# Nanobody variants against an LprI family protein

The target was a lysozyme inhibitor LprI family protein from Agrobacterium cavarae, and the sequence used may represent a single domain. The site consisted of two helical stretches and the loop at the end of the chain. The binder was a 124-residue nanobody (VHH).

Target sequence: MQFRKHALALFIVCASYSHGSPVGAASFDCSKADLAADEKTICENRALNDQDVKMATTFDILTQLMAMGSRDALKTEQSEWLKRRQTCEADVACLTKAYDERMVKLGEAFQSINRPL

Starting nanobody: QVQLVESGGGLVQAGGSLRLSCAASRRTSGILIMAWFRQAPGKEREFVAKILWIVGLTTYGDSVKGRFTISRDKGKNTVYLQMDSLKPEDTAVYYCAALVRVRVRGSSEIIIYWGQGTQVTVSS

All structures and effects on binding were computed by a predictive model, and none was measured. Each variant was made from the baseline, meaning the best design up to that point, and compared with it. Residues are numbered sequentially along each chain, without an antibody numbering scheme.

## CDR2, CDR3 and the helical face

The first variant, L52P+T59A, altered two CDR2 residues. L52 had rested against target T58, I61 and F110, and T59 against target F110 and Q111. With these substitutions, the complex was predicted to form far less readily, and the starting design remained the baseline. The model could not place the variant reliably. Proline may have distorted the loop while alanine removed contact surface, but the two effects were not separated.

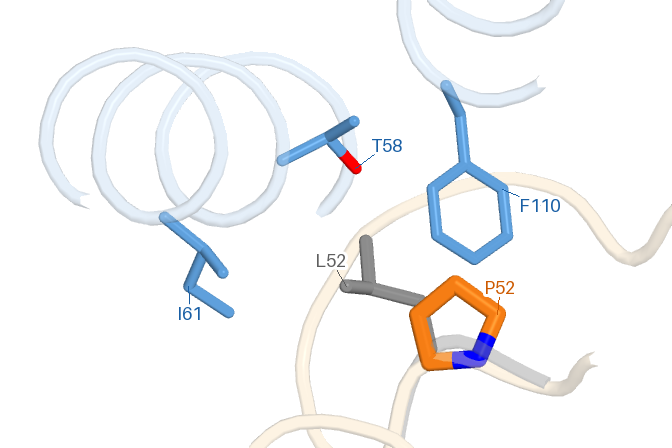
L52P overlaid on the earlier design's pose near target T58, I61 and F110, with the old side chain in gray, the new one in orange and target residues in blue. Each close-up shows one of several predicted models, with close polar atoms joined by dashes; the description keeps to bonds found in a majority of the models.

L99K replaced a CDR3 leucine that had touched target L65. The binder with this substitution was a stronger predicted hit and became the baseline. K99 lay against target L117, although binder L52 lost its contact with target T58 and binder Y60 lost its backbone hydrogen bond to target Q111. L117 ends the target chain, so lysine plausibly suited it by offering both a long hydrocarbon stem and a positive charge near the terminal carboxylate.

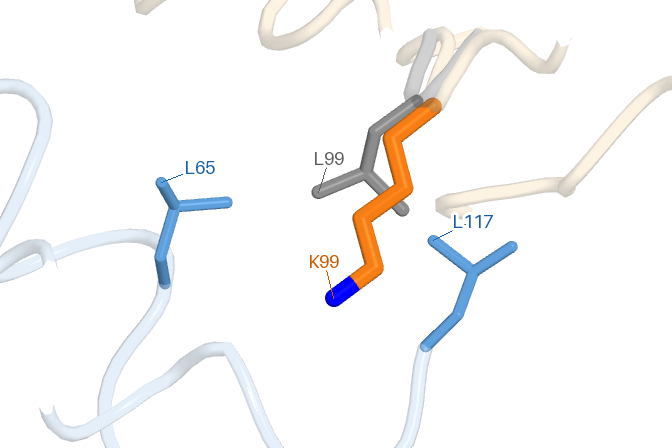
L99K with target L65 and L117.

I31T+L57F combined a CDR1 position that had no steady target contact with a CDR2 leucine that sat against target G107 and F110. Relative to the baseline, the pair raised predicted affinity, and both substitutions were carried forward. T31 still made no steady contact, whereas F57 kept the leucine's partners and added target T58, M103 and L106. Glycine has no side chain, so the larger ring probably filled space over target G107 while bridging the two helical stretches. A contribution from I31T could not be excluded.

Other contacts shifted too. Binder L32 met target I61, binder F47 met target P116, and the hydrogen bond from binder K50 moved from the backbone of target F110 to that of R115. Binder L52 and V55 lost contact with target I61 and T57, respectively.

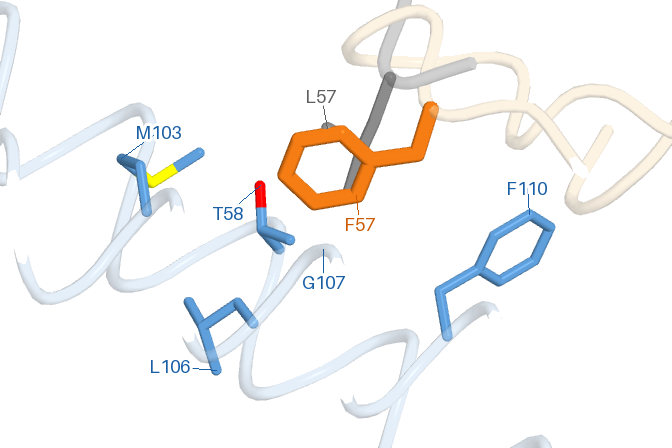
L57F among target T58, M103, L106, G107 and F110.

## CDR3 beside target Q64

R101Y changed a CDR3 arginine that both lay against target Q64 and hydrogen-bonded to it. Upon this substitution, the modelled complex formed less readily, so R101 was retained. The tyrosine only grazed Q64 and made no hydrogen bond to it. A rigid ring was probably less able than the long, flexible arginine to bring a donor to the glutamine's amide.

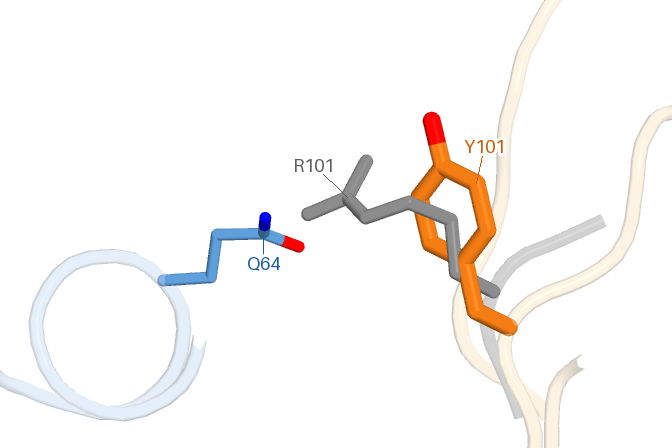
R101Y beside target Q64.

V102T+S108T+I110F changed three other CDR3 residues. V102 and S108 had no steady contact with the target, and I110 had only brushed target Q64. This binder was predicted to be a stronger hit than the baseline and replaced it. The new binder F110 packed against target Q64, T108 touched that residue lightly, and T102 remained without a steady partner. Binder K50 also gained contact with target P116. A flat ring against the glutamine was the most visible explanation, although none of the three substitutions was tested alone.

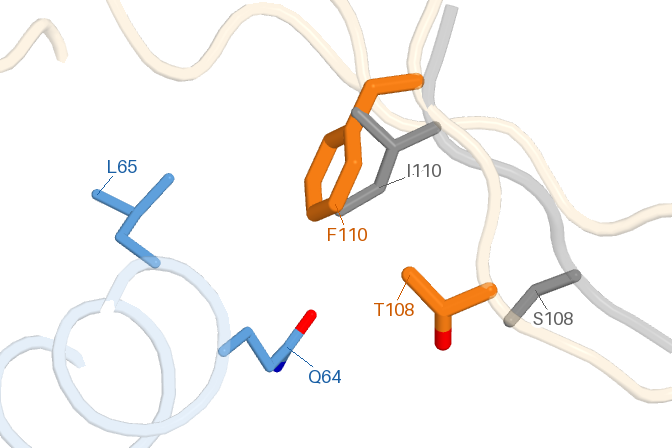
Binder substitutions I110F and S108T near target Q64 and L65.

## The CDR2 contact patch and its CDR3 flank

F57M replaced the ring that spanned target T58, M103, L106, G107 and F110. Against the new baseline, it lowered predicted affinity sharply and was not kept. Methionine reached the same residues except M103. Elsewhere, the hydrogen bond from binder K50 returned from target R115 to target F110, and binder T58 lost its backbone hydrogen bond to target Q111. As a single substitution, this suggested that hydrophobicity was not enough at position 57, and that the ring's breadth and rigidity helped seat the surrounding loop.

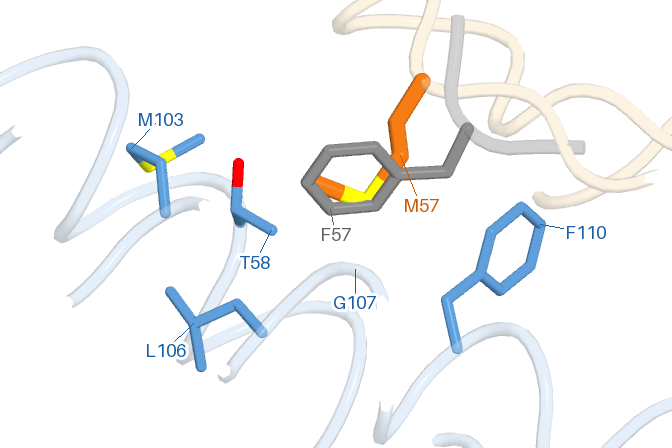
F57M with target T58, M103, L106, G107 and F110.

K50I+L52Y+F57I altered the same ring and two more CDR2 residues. K50 had lain against target F110 and P116 and hydrogen-bonded to the backbone of target R115 and P116, while L52 had touched target F110. The complex was predicted to form much less readily, and the baseline stood. No dependable pose emerged. Isoleucine cannot make lysine's side-chain hydrogen bonds and tyrosine may have crowded the interface, but the loss could not be assigned to one change.

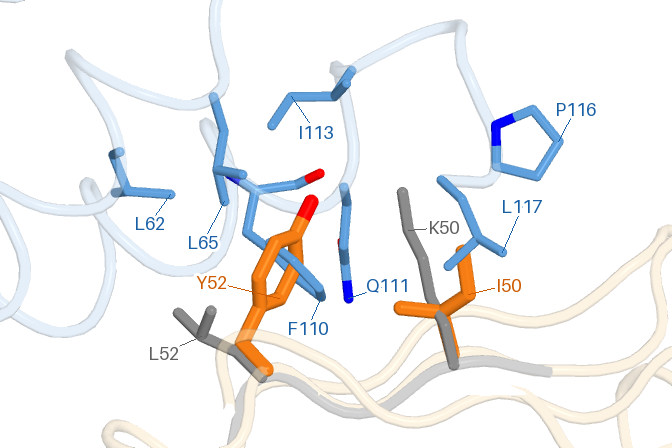
L52Y and K50I superimposed on the earlier design's pose, with target L62, L65, F110, Q111, I113, P116 and L117.

T58S+R101Y changed binder T58, whose backbone hydrogen-bonded to target Q111, along with the arginine that engaged target Q64. The result was a weaker predicted hit and was set aside. S58 preserved the backbone bond, while Y101 again barely reached Q64. Binder I54 lost contact with target I61, and binder F57 with target T58. Since R101Y had been unfavorable alone, it probably explained at least part of the decline, leaving the effect of serine uncertain.

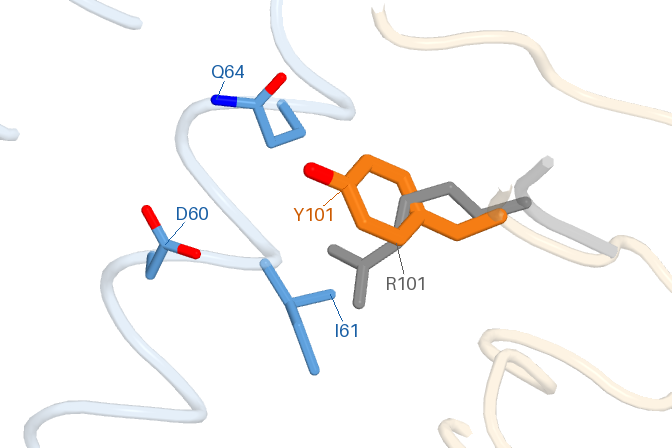
R101Y near target D60, I61 and Q64.

F57I+R101P replaced both the ring that bridged the helices and the arginine bonded to target Q64. The pair lowered computed affinity relative to the baseline and was dropped. I57 touched only target T58 and M103, giving up L106, G107 and F110, and P101 had no steady contact. The branched isoleucine apparently could not cover the ring's footprint, and proline had no donor to offer Q64.

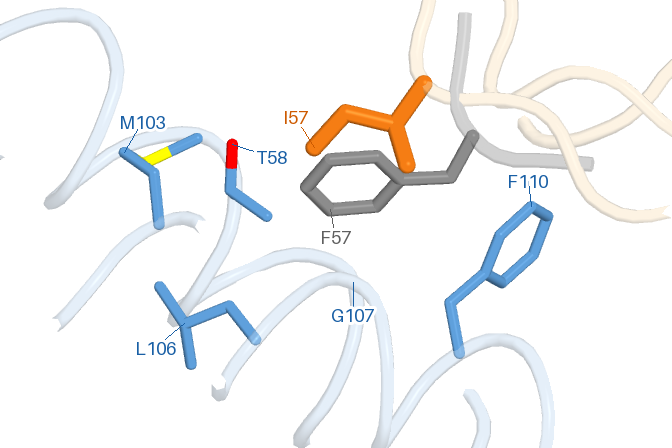
F57I with target T58, M103, L106, G107 and F110.

F57L+R101P+T108I changed those two positions again, together with a threonine that lightly touched target Q64. With these substitutions, the complex was expected to form far less readily, and the baseline was unchanged. L57 reached only target G107 and F110, as in the starting design. P101 had no steady partner, I108 still just brushed Q64, and binder T58 lost its bond to target Q111. Reduced coverage at position 57 and the missing arginine were the likely causes, in unknown proportions.

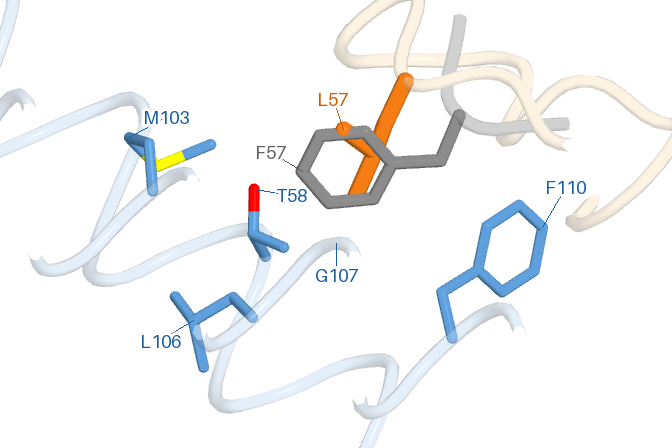
F57L against target T58, M103, L106, G107 and F110.

K50G+L52W+I54Q altered the lysine that held the target's terminal loop, the leucine on target F110 and an isoleucine on target I61. This binder was a much weaker predicted hit and was discarded. Its placement was too uncertain for contacts to be read. Chemically, glycine removed the lysine's hydrogen-bonding group, tryptophan demanded more room, and glutamine put a polar group at a hydrophobic contact. Any of these could have contributed.

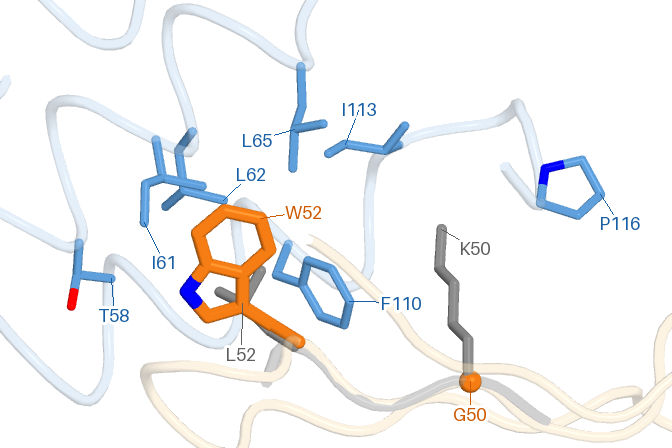
L52W and K50G laid over the earlier design's pose, with target T58, I61, L62, L65, F110, I113 and P116.

## CDR1 and the target's terminal loop

L32F+T108Q changed a CDR1 leucine that rested on target I61 and the threonine at the edge of target Q64. Predicted affinity stayed at about the baseline level, and the pair was not adopted. F32 touched target Q64 and L65 as well as I61, while Q108 remained in marginal contact with Q64. The contacts did not explain why the wider footprint brought no clear gain.

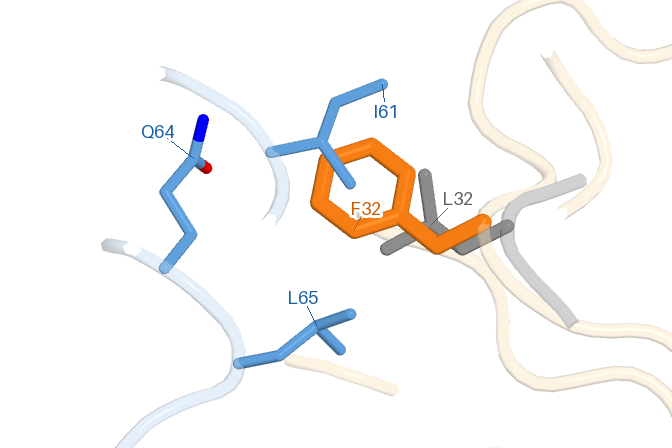
L32F beside target I61, Q64 and L65.

K50L+T59I+K99M replaced both lysines facing the terminal loop, plus a threonine that only skimmed target F110 and Q111. K50 had bonded to the backbone of target R115 and P116. In this baseline, K99 touched target L65 and L117 and bonded to the L117 backbone. Upon these substitutions, the modelled complex formed far less readily, and none was kept. There was no reliable pose. Leucine and methionine retain hydrocarbon bulk but lack lysine's charged amino group, so lost polar anchoring was a plausible cause, though T59I may also have mattered.

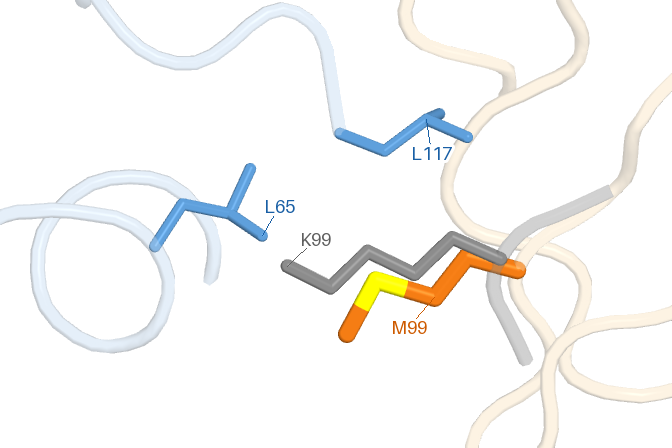
K99M overlaid on the earlier design's pose near target L65 and L117.

I33T+T58G changed a CDR1 isoleucine nestled among target L65, F110 and L117, and the binder threonine whose backbone bonded to target Q111. The variant was predicted to be a far weaker hit, so the baseline held. T33 kept only target F110, G58 made no steady contact, and binder K50 lost its hold on target P116. The smaller, polar threonine probably filled the hydrophobic cluster poorly, and glycine may have loosened the CDR2 backbone.

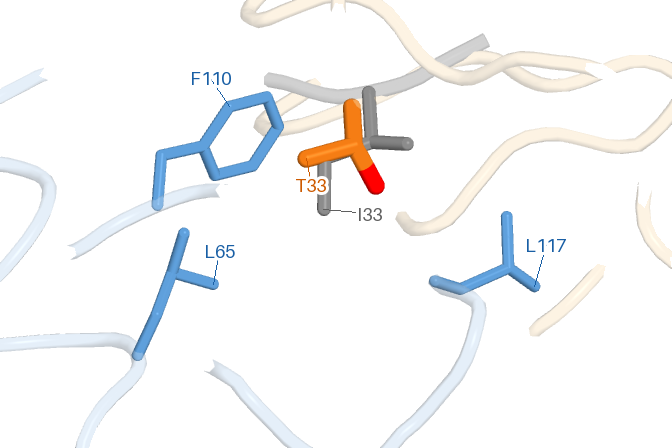
I33T with target L65, F110 and L117.

## Helix and loop contacts of CDR2 and CDR3

I54L+V55T+F57Y changed three CDR2 residues on the helices. I54 had touched target I61, V55 had touched target K54 and T58, and F57 had covered the patch around target G107. Compared with the baseline, the set greatly lowered predicted affinity and was rejected. L54 added target T57, and T55 lost target K54. Y57 hydrogen-bonded to the backbone of target M103 and kept the ring's other partners except target T58. These modest shifts did not readily explain so large a drop. Burying new hydroxyl groups may have cost more than the hydrogen bond returned.

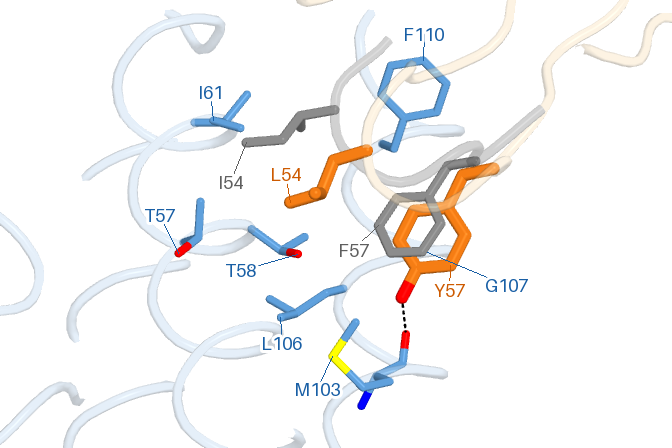
F57Y and I54L with target T57, T58, I61, M103, L106, G107 and F110.

L52V+K99R shortened the leucine on target F110 and replaced the lysine that contacted target L65 and L117. The complex was predicted to form much less readily, and the baseline was retained. V52 still touched target F110. R99 lay against target L117 and bonded to the backbone of target Q64 and L117, but its charge sat close to target R115. Binder I33 lost target F110, and binder F57 lost target M103. Repulsion between the arginines and disturbed packing were plausible reasons, with the valine's share unresolved.

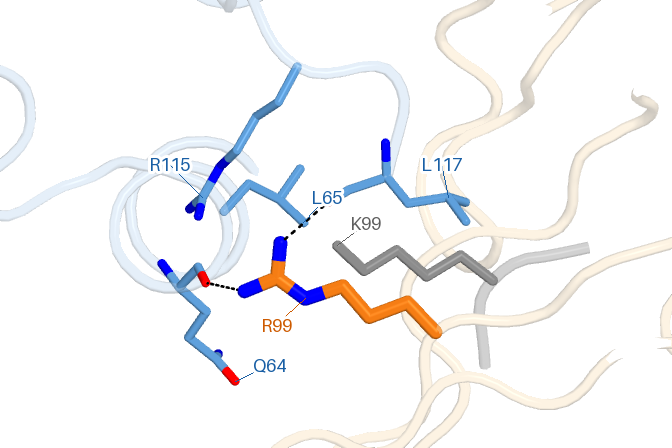
K99R among target Q64, L65, R115 and L117.

I54V trimmed one carbon from the CDR2 residue resting on target I61. The binder was a comparable predicted hit to the baseline, which stayed in place. Valine maintained the I61 contact, suggesting that the extra carbon contributed little.

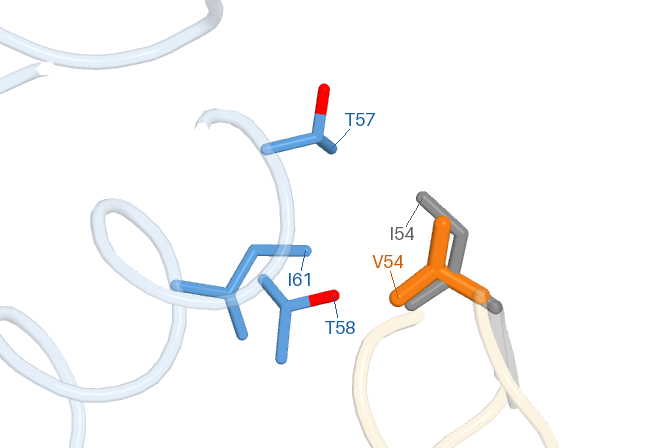
I54V near target T57, T58 and I61.

## The whole interface

The best design carried I31T+L57F+L99K+V102T+S108T+I110F. Its predicted binding was far better than that of the starting nanobody, and its interface was modelled with confidence.

Final nanobody: QVQLVESGGGLVQAGGSLRLSCAASRRTSGTLIMAWFRQAPGKEREFVAKILWIVGFTTYGDSVKGRFTISRDKGKNTVYLQMDSLKPEDTAVYYCAAKVRTRVRGSTEFIIYWGQGTQVTVSS

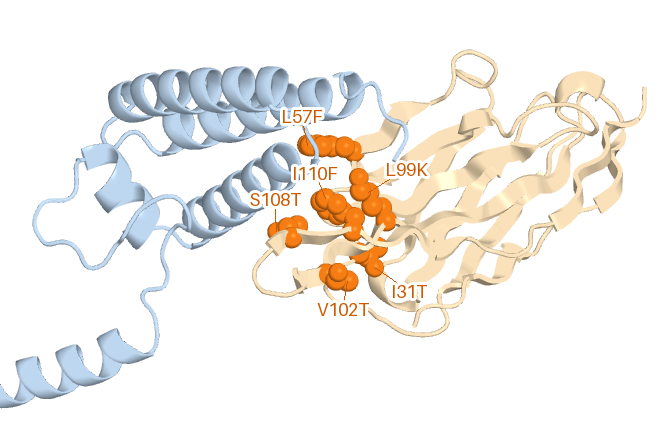
The final complex, with the target in pale blue, the binder in pale orange and side chains that differ from the start as orange spheres.

On the target's helices, the predictions favored phenylalanine at binder position 57, lying over target G107 and reaching both helical stretches. Methionine was much poorer on its own, and variants that replaced the ring with leucine, isoleucine or tyrosine also fell behind. Aliphatic residues at binder positions 33, 52, 54 and 55 completed this surface, with valine an adequate alternative at 54.

At the target's terminal loop, the favored designs had lysines at binder positions 50 and 99, donating hydrogen bonds to the backbone of target R115, P116 and L117. Binder F37, F47, I112 and W114 supplied hydrophobic packing around that loop. At target Q64, the predictions preferred arginine at binder position 101, and phenylalanine at binder position 110 arrived as part of a favorable set. Binder positions 32 and 108 appeared more tolerant.

The predictions argued against replacing binder F57 or R101. With less certainty, because the substitutions came in groups, they also disfavored removing either lysine, placing arginine near target R115, making the hydrophobic contacts polar, and putting proline, glycine or a bulky position-52 ring into CDR2. Extra contacts or hydrogen bonds did not by themselves ensure better predicted binding.